Biochemist: The target is an antitoxin Xre-like helix-turn-helix domain-containing protein from Salinibacter sp. How does a nanobody cover helices rich in leucine and alanine while accommodating the charged side chains among them?

The target sequence is MANWDDATANVKIRQGISVALVVRLQELLGLTGAQAARLIGRSRSTYSRHRNQDKELDVPEAERAVRYARLLALAAETL

The starting nanobody, numbered sequentially, is QVQLVESGGGVVQAGGSLRLSCAASGSISSVAIMAWYRQAPGNVRRLVAAILSALGLINYEDSVRGRFTISRDNAENTVSLQMNSLKPEDTAIYYCNVLDLRSILDGSGDSWGQGTQVTVSS

Folding the sequences together gives this model.
């Protein structure tokens, strides 16, 4: 079972999630910059500027990134 | 945290082949993305290839597509990179990486090997 319940995810989001997580997913999965930006709800230009600055995601962006990672993990577990 | 050890590096002439292997010290989750990165002197570490085998997802950096093949052997807890038609610009330290999607939030799911040198001579 995935190890992320809602309470655990909320703690991690409040602690801060770096944009570097999204950059790693973009690289590993072969996503375009536009796709990676859309994944977190950020404009392409803002994402491009922040990915080299190691900035943290805001709460809505982090929630989207966590949801994406959960869905990938769930899909990998069921197949 | 999984410990990773790369092997198979060496010196080879352009046009040659090498096969890199990455052995893990423990079980690697089905929800882990396994990858190879490389770092040439004076450059940043860059992705070469990645695989999430449970979903059949494989990604290659453009310059190696068609020449390199990443594969995962679950029984042996290894990931391999078959490198064919090697060019001098492939010269780099190659690093194995495992990113466990279940542990991505706490940072403990991101494991790196120590690297193995690949040198391609003209």
């Amino acid at each position: 079972m995935a190890n992320w319940d809602d309470a655990t995810a909320n703690v991690k989001i409040r602690q801060g999630i770096s944009v570097a997580l999204v950059v790693r997913l973009q690289e590993l999965l072969g996503l375009t910059g536009a796709q990676a930006a859309r994944l977190i709800g950020r404009s392409r230009s803002t994402y491009s500027r922040h990915r080299n600055q190691d900035k943290e995601l805001d709460v809505p962006e982090a929630e989207r990134a966590v949801r994406y990672a959960r869905l990938l993990a769930l899909a990998a577990e069921t197949l | 945290q999984v410990q990773l050890v790369e092997s198979g590096g060496g010196v080879v002439q352009a046009g040659g082949s090498l096969r890199l292997s990455c052995a893990a010290s423990g079980s690697i989750s089905s929800v882990a993305i396994m990858a190879w990165y490389r770092q040439a002197p004076g450059n940043v570490r860059r992705l070469v290839a990645a695989i999430l085998s449970a979903l059949g997802l494989i990604n290659y950096e453009d310059s190696v597509r068609g020449r390199f093949t990443i594969s995962r052997d679950n029984a042996e807890n290894t990931v391999s990179l078959q490198m064919n038609s090697l060019k001098p610009e492939d010269t780099a330290i190659y690093y194995c990486n495992v990113l466990d999607l279940r542990s991505i939030l706490d940072g403990s799911g991101d494991s790196w090997g120590q690297g193995t040198q690949v040198t391609v001579s003209s």

Structural biologist: Every structure and binding outcome here is a computer prediction, not a measurement. Each round modifies the parent, the best design so far.

Biochemist: What comes of L52M in CDR2 with L101G in CDR3?

Structural biologist: Predicted affinity is far lower. The binder's Leu52 only grazes the target's Ala76, while Leu101 rests on its Leu72 and Ala73. Glycine would remove that nonpolar cover, but the variant has no reliable pose, and neither replacement can be singled out.

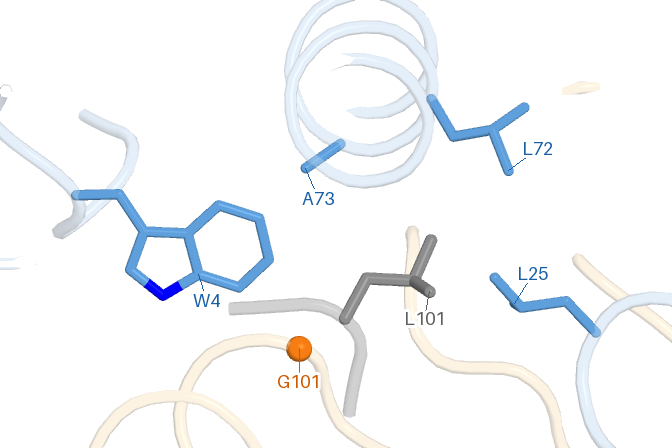
L101G overlaid on the parent's pose near Leu72 and Ala73, with the old side chain gray, the new orange and target residues blue. These views use one predicted model apiece and draw its polar contacts as dashes; only those that persist from model to model count as bonds in the text.

Biochemist: And L99F with L105F, both in CDR3?

Structural biologist: Predicted affinity is higher, making this the parent. Position 99 extends from the target's Leu28 to its Leu21, Arg24 and Leu25. Position 105 keeps the target's Val66 and trades Trp4 and Lys12 for Ile17, Leu21 and Ala69. The binder's Trp112 also reaches Arg24. The rings plausibly cover more nonpolar surface, though their contributions aren't separated here.

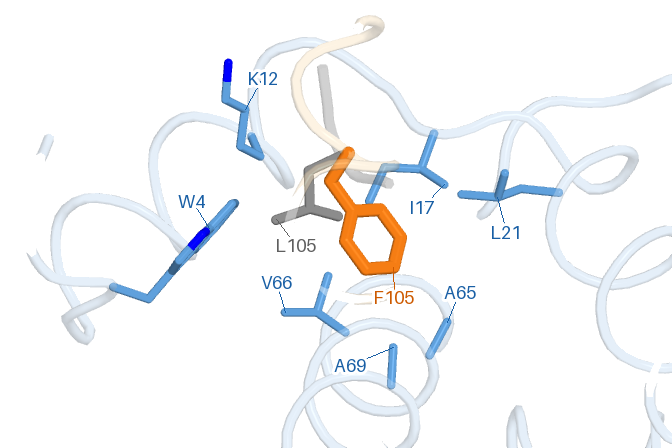
L105F among the target's Trp4, Ile17, Leu21, Val66 and Ala69.

Biochemist: What about I104V in the same loop?

Structural biologist: It raises predicted affinity and is carried forward. Valine only brushes the target's Leu21, which isoleucine packs against. The binder's Phe105 gains the target's Ala65, while Leu101 loses Ala73. These contacts don't clearly explain the gain.

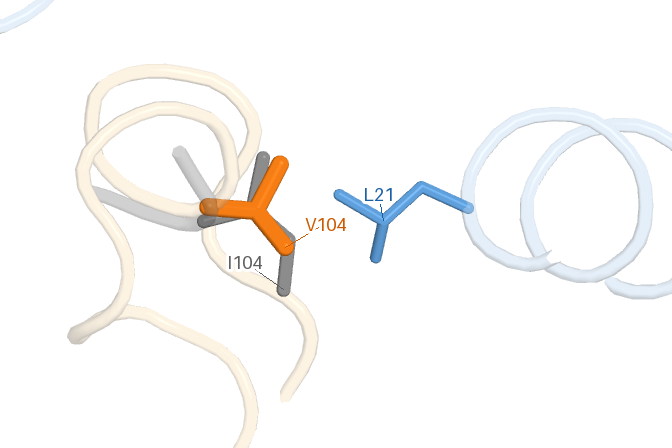
I104V beside the target's Leu21.

Biochemist: How does V31L in CDR1 fare?

Structural biologist: Predicted affinity is lower. Valine touches the target's Ala73, Ala76 and Glu77. Leucine keeps only the alanines, and the binder's Ala54 loses Ala76, suggesting too little room for the longer side chain.

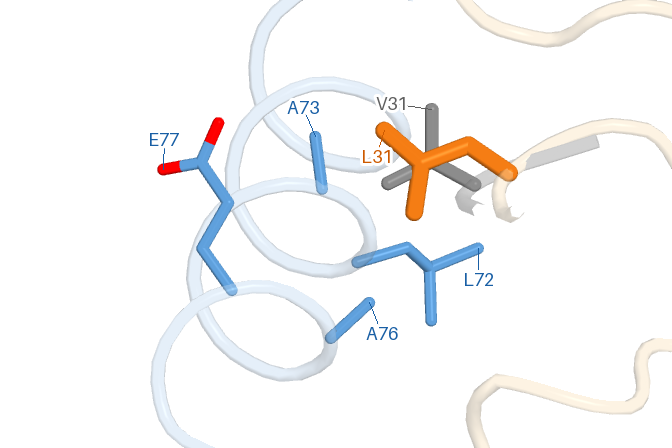
V31L facing the target's Ala73, Ala76 and Glu77.

Biochemist: L57I, in CDR2?

Structural biologist: Predicted affinity is essentially unchanged, so the parent stays. Isoleucine sits against the target's Leu29, which leucine scarcely reaches, but that contact apparently adds little.

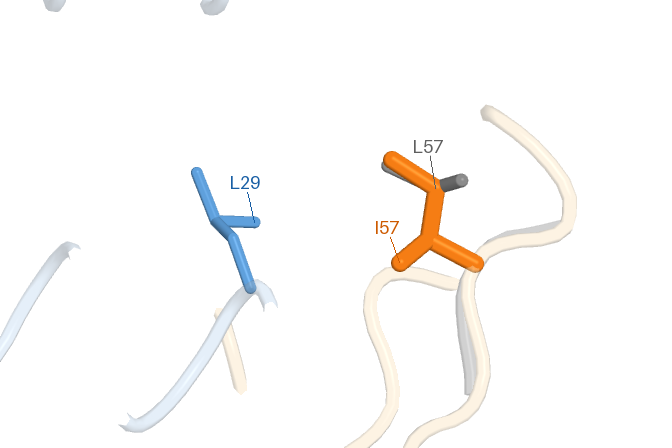
L57I next to the target's Leu29.

Biochemist: Suppose F99L and F105L restore both leucines.

Structural biologist: Predicted affinity falls sharply. Leu99 holds the target's Leu28 but loses Leu21 and Arg24. Leu105 keeps the target's Val66, but leaves Ile17, Leu21, Ala65 and Ala69 for Trp4, Ala9 and Lys12. At least one ring seems important.

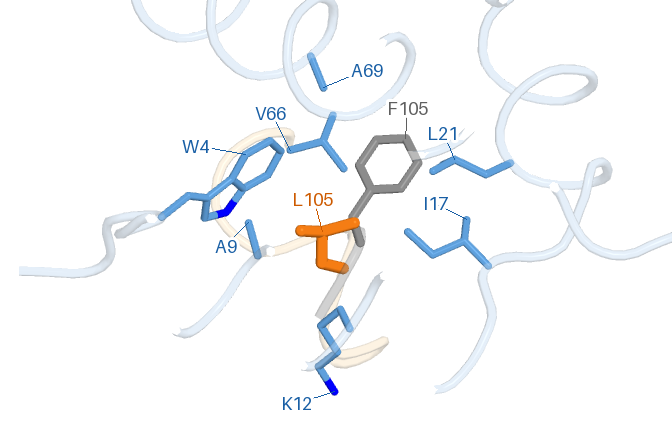
L105 restored by F105L, near the target's Trp4, Lys12, Leu21 and Val66.

Biochemist: What does L52G do in CDR2?

Structural biologist: It gives much lower predicted affinity. In this parent, Leu52 lies against the target's Leu72, whereas glycine makes no lasting contact. The binder's Ile33 and Leu55 also lose the target's Leu29 and Leu79, respectively, so Leu52 may brace its neighbours.

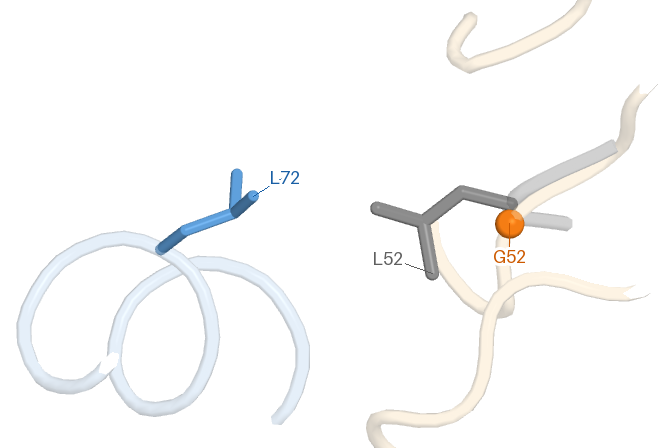
L52G opposite the target's Leu72.

Biochemist: And I33V in CDR1 with L101T?

Structural biologist: Again, predicted affinity is far lower. Val33 retains the target's Leu28 but loses Leu29. Thr101 merely skims the target's Leu25, Ala69, Leu72 and Ala73, where leucine packs on Leu72. The binder's Arg102 picks up Ala73, but both replacements shorten side chains facing nonpolar surface, and either could be responsible.

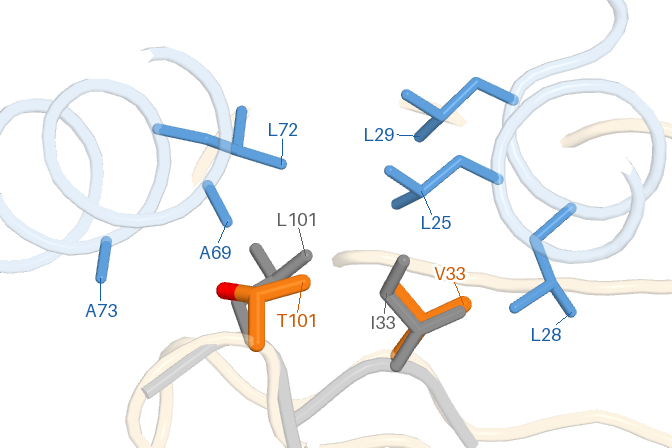
L101T and I33V near the target's Leu28, Leu29 and Leu72.

Biochemist: What happens with N97F in CDR3?

Structural biologist: Predicted affinity drops steeply, and no dependable pose emerges. The parent's Asn97 hydrogen-bonds to the target's Arg24. Phenylalanine cannot make that bond and may also crowd the site.

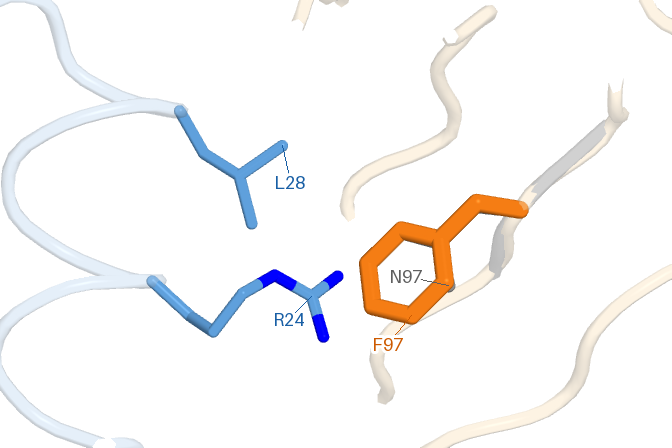
N97F overlaid on the parent's pose by the target's Arg24 and Leu28.

Biochemist: Take L101N with R102T, in CDR3.

Structural biologist: The pair has far lower predicted affinity. The parent's Leu101 covers the target's Leu72, and its Arg102 forms a salt bridge with Glu77. The replacements remove both a hydrophobic side chain and a positive charge, but without a trustworthy pose I can't apportion the loss.

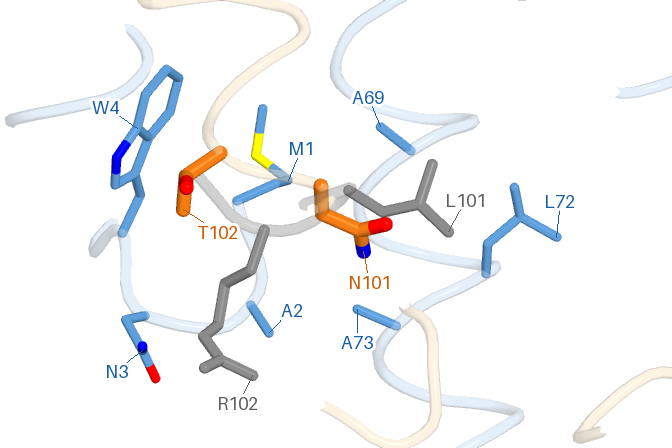
L101N and R102T near the target's Trp4, Leu72 and Ala73.

Biochemist: How about D110L, further along CDR3?

Structural biologist: Predicted affinity is much lower. Aspartate's salt bridge with the target's Arg24 becomes a glancing leucine contact. The binder's Leu52 and Leu57 gain the target's Leu28, while framework residues Tyr37 and Leu47 lose it. The charge pair probably helps position the nanobody.

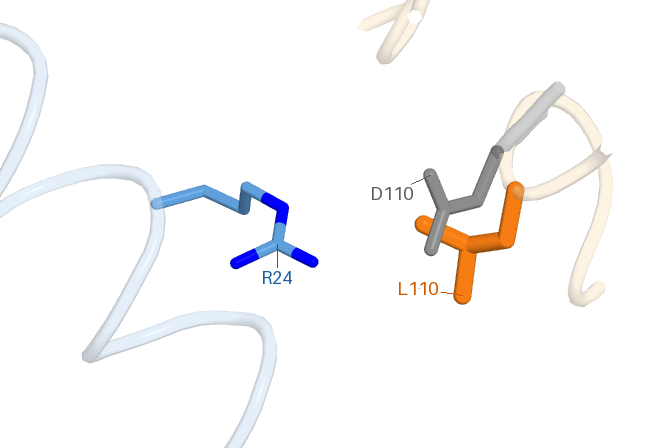
D110L at the target's Arg24, with the old binder overlaid on the new pose.

Biochemist: And F99L alone?

Structural biologist: That is enough to lower predicted affinity greatly. Leucine keeps the target's Leu28 but loses Leu21 and Arg24, and the binder's Trp112 leaves Arg24 too. This isolates the value of Phe99, whose ring seems to span the leucines and the arginine.

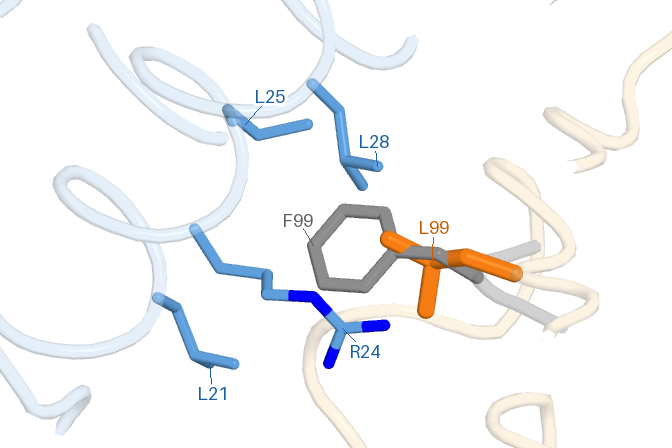
F99L beside the target's Leu21, Arg24, Leu25 and Leu28.

Biochemist: What of L55N with N59W, in CDR2?

Structural biologist: Predicted affinity is far lower, with no credible pose. The parent's Leu55 covers the target's Leu72, Ala75, Ala76 and Leu79, a poor setting for an amide. Its Asn59 hydrogen-bonds to the backbone of the target's Glu27, where tryptophan may not fit. Either mismatch could matter.

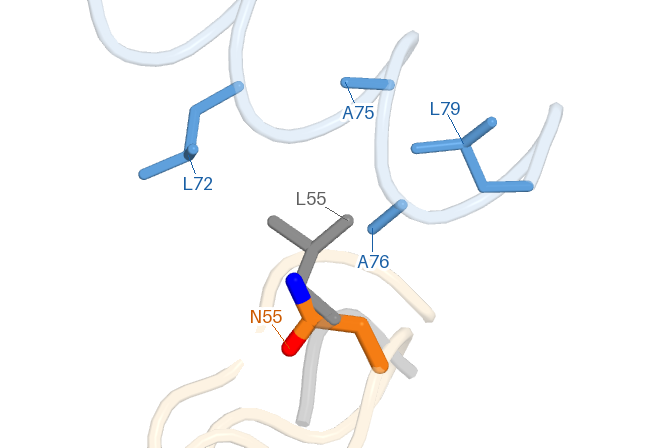
L55N overlaid on the parent's pose near the target's Leu72, Ala75, Ala76 and Leu79.

Biochemist: Now I33V with R102E?

Structural biologist: Together they make predicted affinity much lower. Val33 again loses the target's Leu29, and Glu102 puts a negative charge near the target's Glu77 in place of a salt bridge. Repulsion is plausible, though the two effects remain entangled.

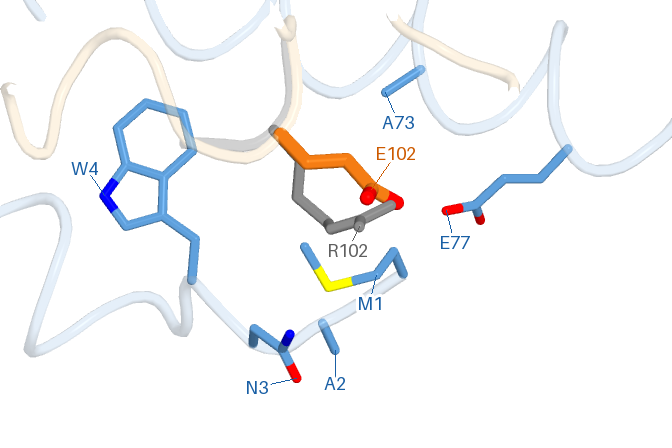
R102E near the target's Ala73 and Glu77.

Biochemist: A50Q in CDR2 with F99Q?

Structural biologist: Predicted affinity is far below the parent's, and the pose is uncertain. The binder's Ala50 and Phe99 both meet the target's Leu28, with Phe99 also on Leu21 and Arg24. Polar glutamines presumably suit that largely nonpolar patch poorly.

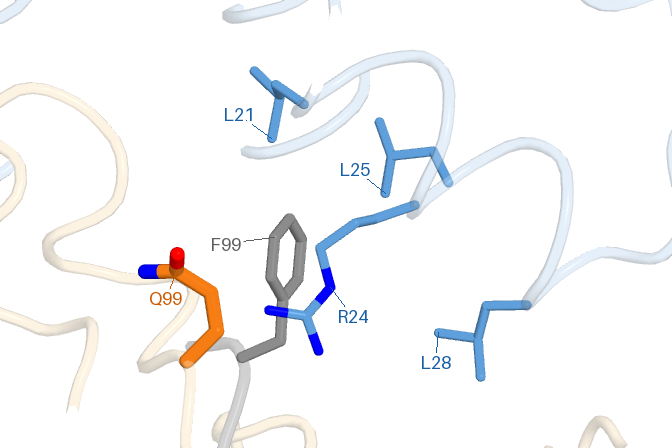
F99Q by the target's Leu21, Arg24, Leu25 and Leu28.

Biochemist: What about V31G with F105D?

Structural biologist: Predicted affinity is higher, and this becomes the parent. Gly31 only grazes the target residues that valine packs against. Asp105 keeps the target's Val66 and gives up the ring's other contacts for a salt bridge with Arg70. The binder's Val104 now meets the target's Leu21 and Val66, and Leu101 gains Ala69, although Phe99 loses Leu21 and Trp112 loses Arg24. The new charge pair may help, but neither replacement is tested alone.

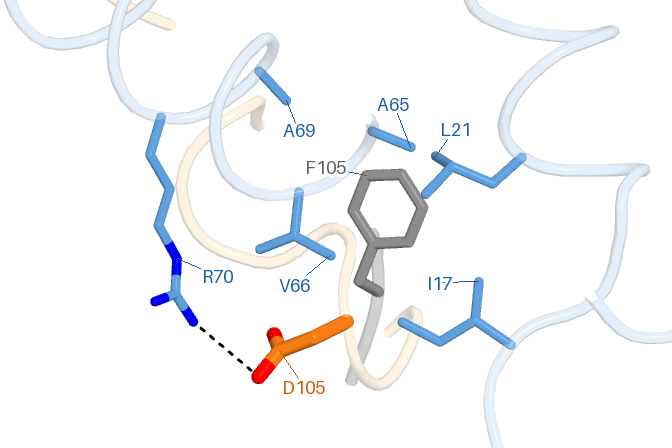
F105D near the target's Leu21, Val66, Ala69 and Arg70.

Biochemist: And G31A on that parent?

Structural biologist: Predicted affinity stays about the same, and glycine is kept. Alanine makes firmer contact with the target's Ala73 and Glu77, yet packing here apparently counts for little.

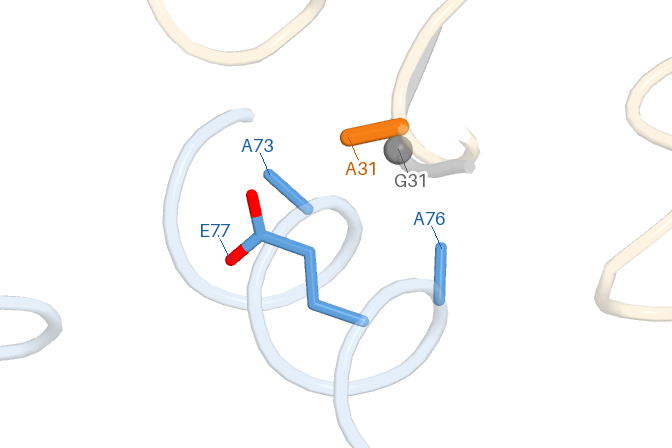
G31A facing the target's Ala73, Ala76 and Glu77.

Biochemist: What does D106Y do in CDR3?

Structural biologist: It leaves predicted affinity far lower. Neither side chain holds a steady contact with the target, so the contacts offer no explanation. An effect on loop shape is possible.

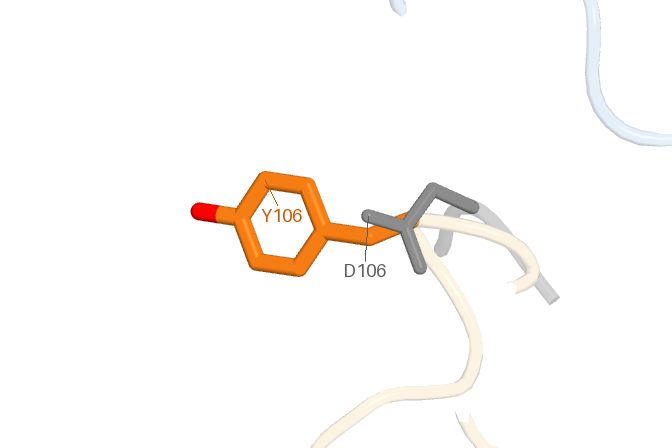
D106Y, with no target residue close enough to draw.

Biochemist: Which design is best overall?

Structural biologist: The one carrying V31G, L99F, I104V and L105D relative to the start. Its predicted affinity is much higher than the starting nanobody's, and its interface is modelled with confidence.

Its sequence is QVQLVESGGGVVQAGGSLRLSCAASGSISSGAIMAWYRQAPGNVRRLVAAILSALGLINYEDSVRGRFTISRDNAENTVSLQMNSLKPEDTAIYYCNVFDLRSVDDGSGDSWGQGTQVTVSS

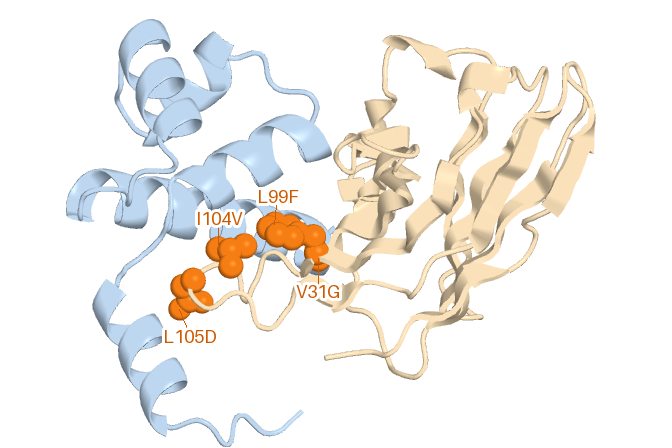
The final complex, with the target pale blue, the binder pale orange and side chains differing from the start as orange spheres.

Biochemist: So what does this target want?

Structural biologist: The predictions favor nonpolar cover flanked by matched polar partners. The binder's Phe99 lies over the target's Arg24 and Leu28, with Ile33, Leu47 and Ala50 also around Leu28. Binder leucines at 52, 55 and 101 cover the target's Leu72 and its surroundings. The target's Arg24 takes hydrogen bonds from the binder's Tyr37 and Asn97 and a salt bridge from Asp110, while its Glu27 bonds to Tyr37 and Asn59. The binder's Arg102 and Asp105 pair with the target's Glu77 and Arg70.

Single replacements give the firmest support, favoring Leu52, Asn97, Phe99, Val104, Asp106 and Asp110 in the binder. The predictions argue for keeping position 31 small, and against shrinking the central hydrophobic side chains or giving Arg24 nonpolar groups in place of its polar partners. With less certainty, they also disfavor polar residues over the target's leucines and an acid facing its Glu77.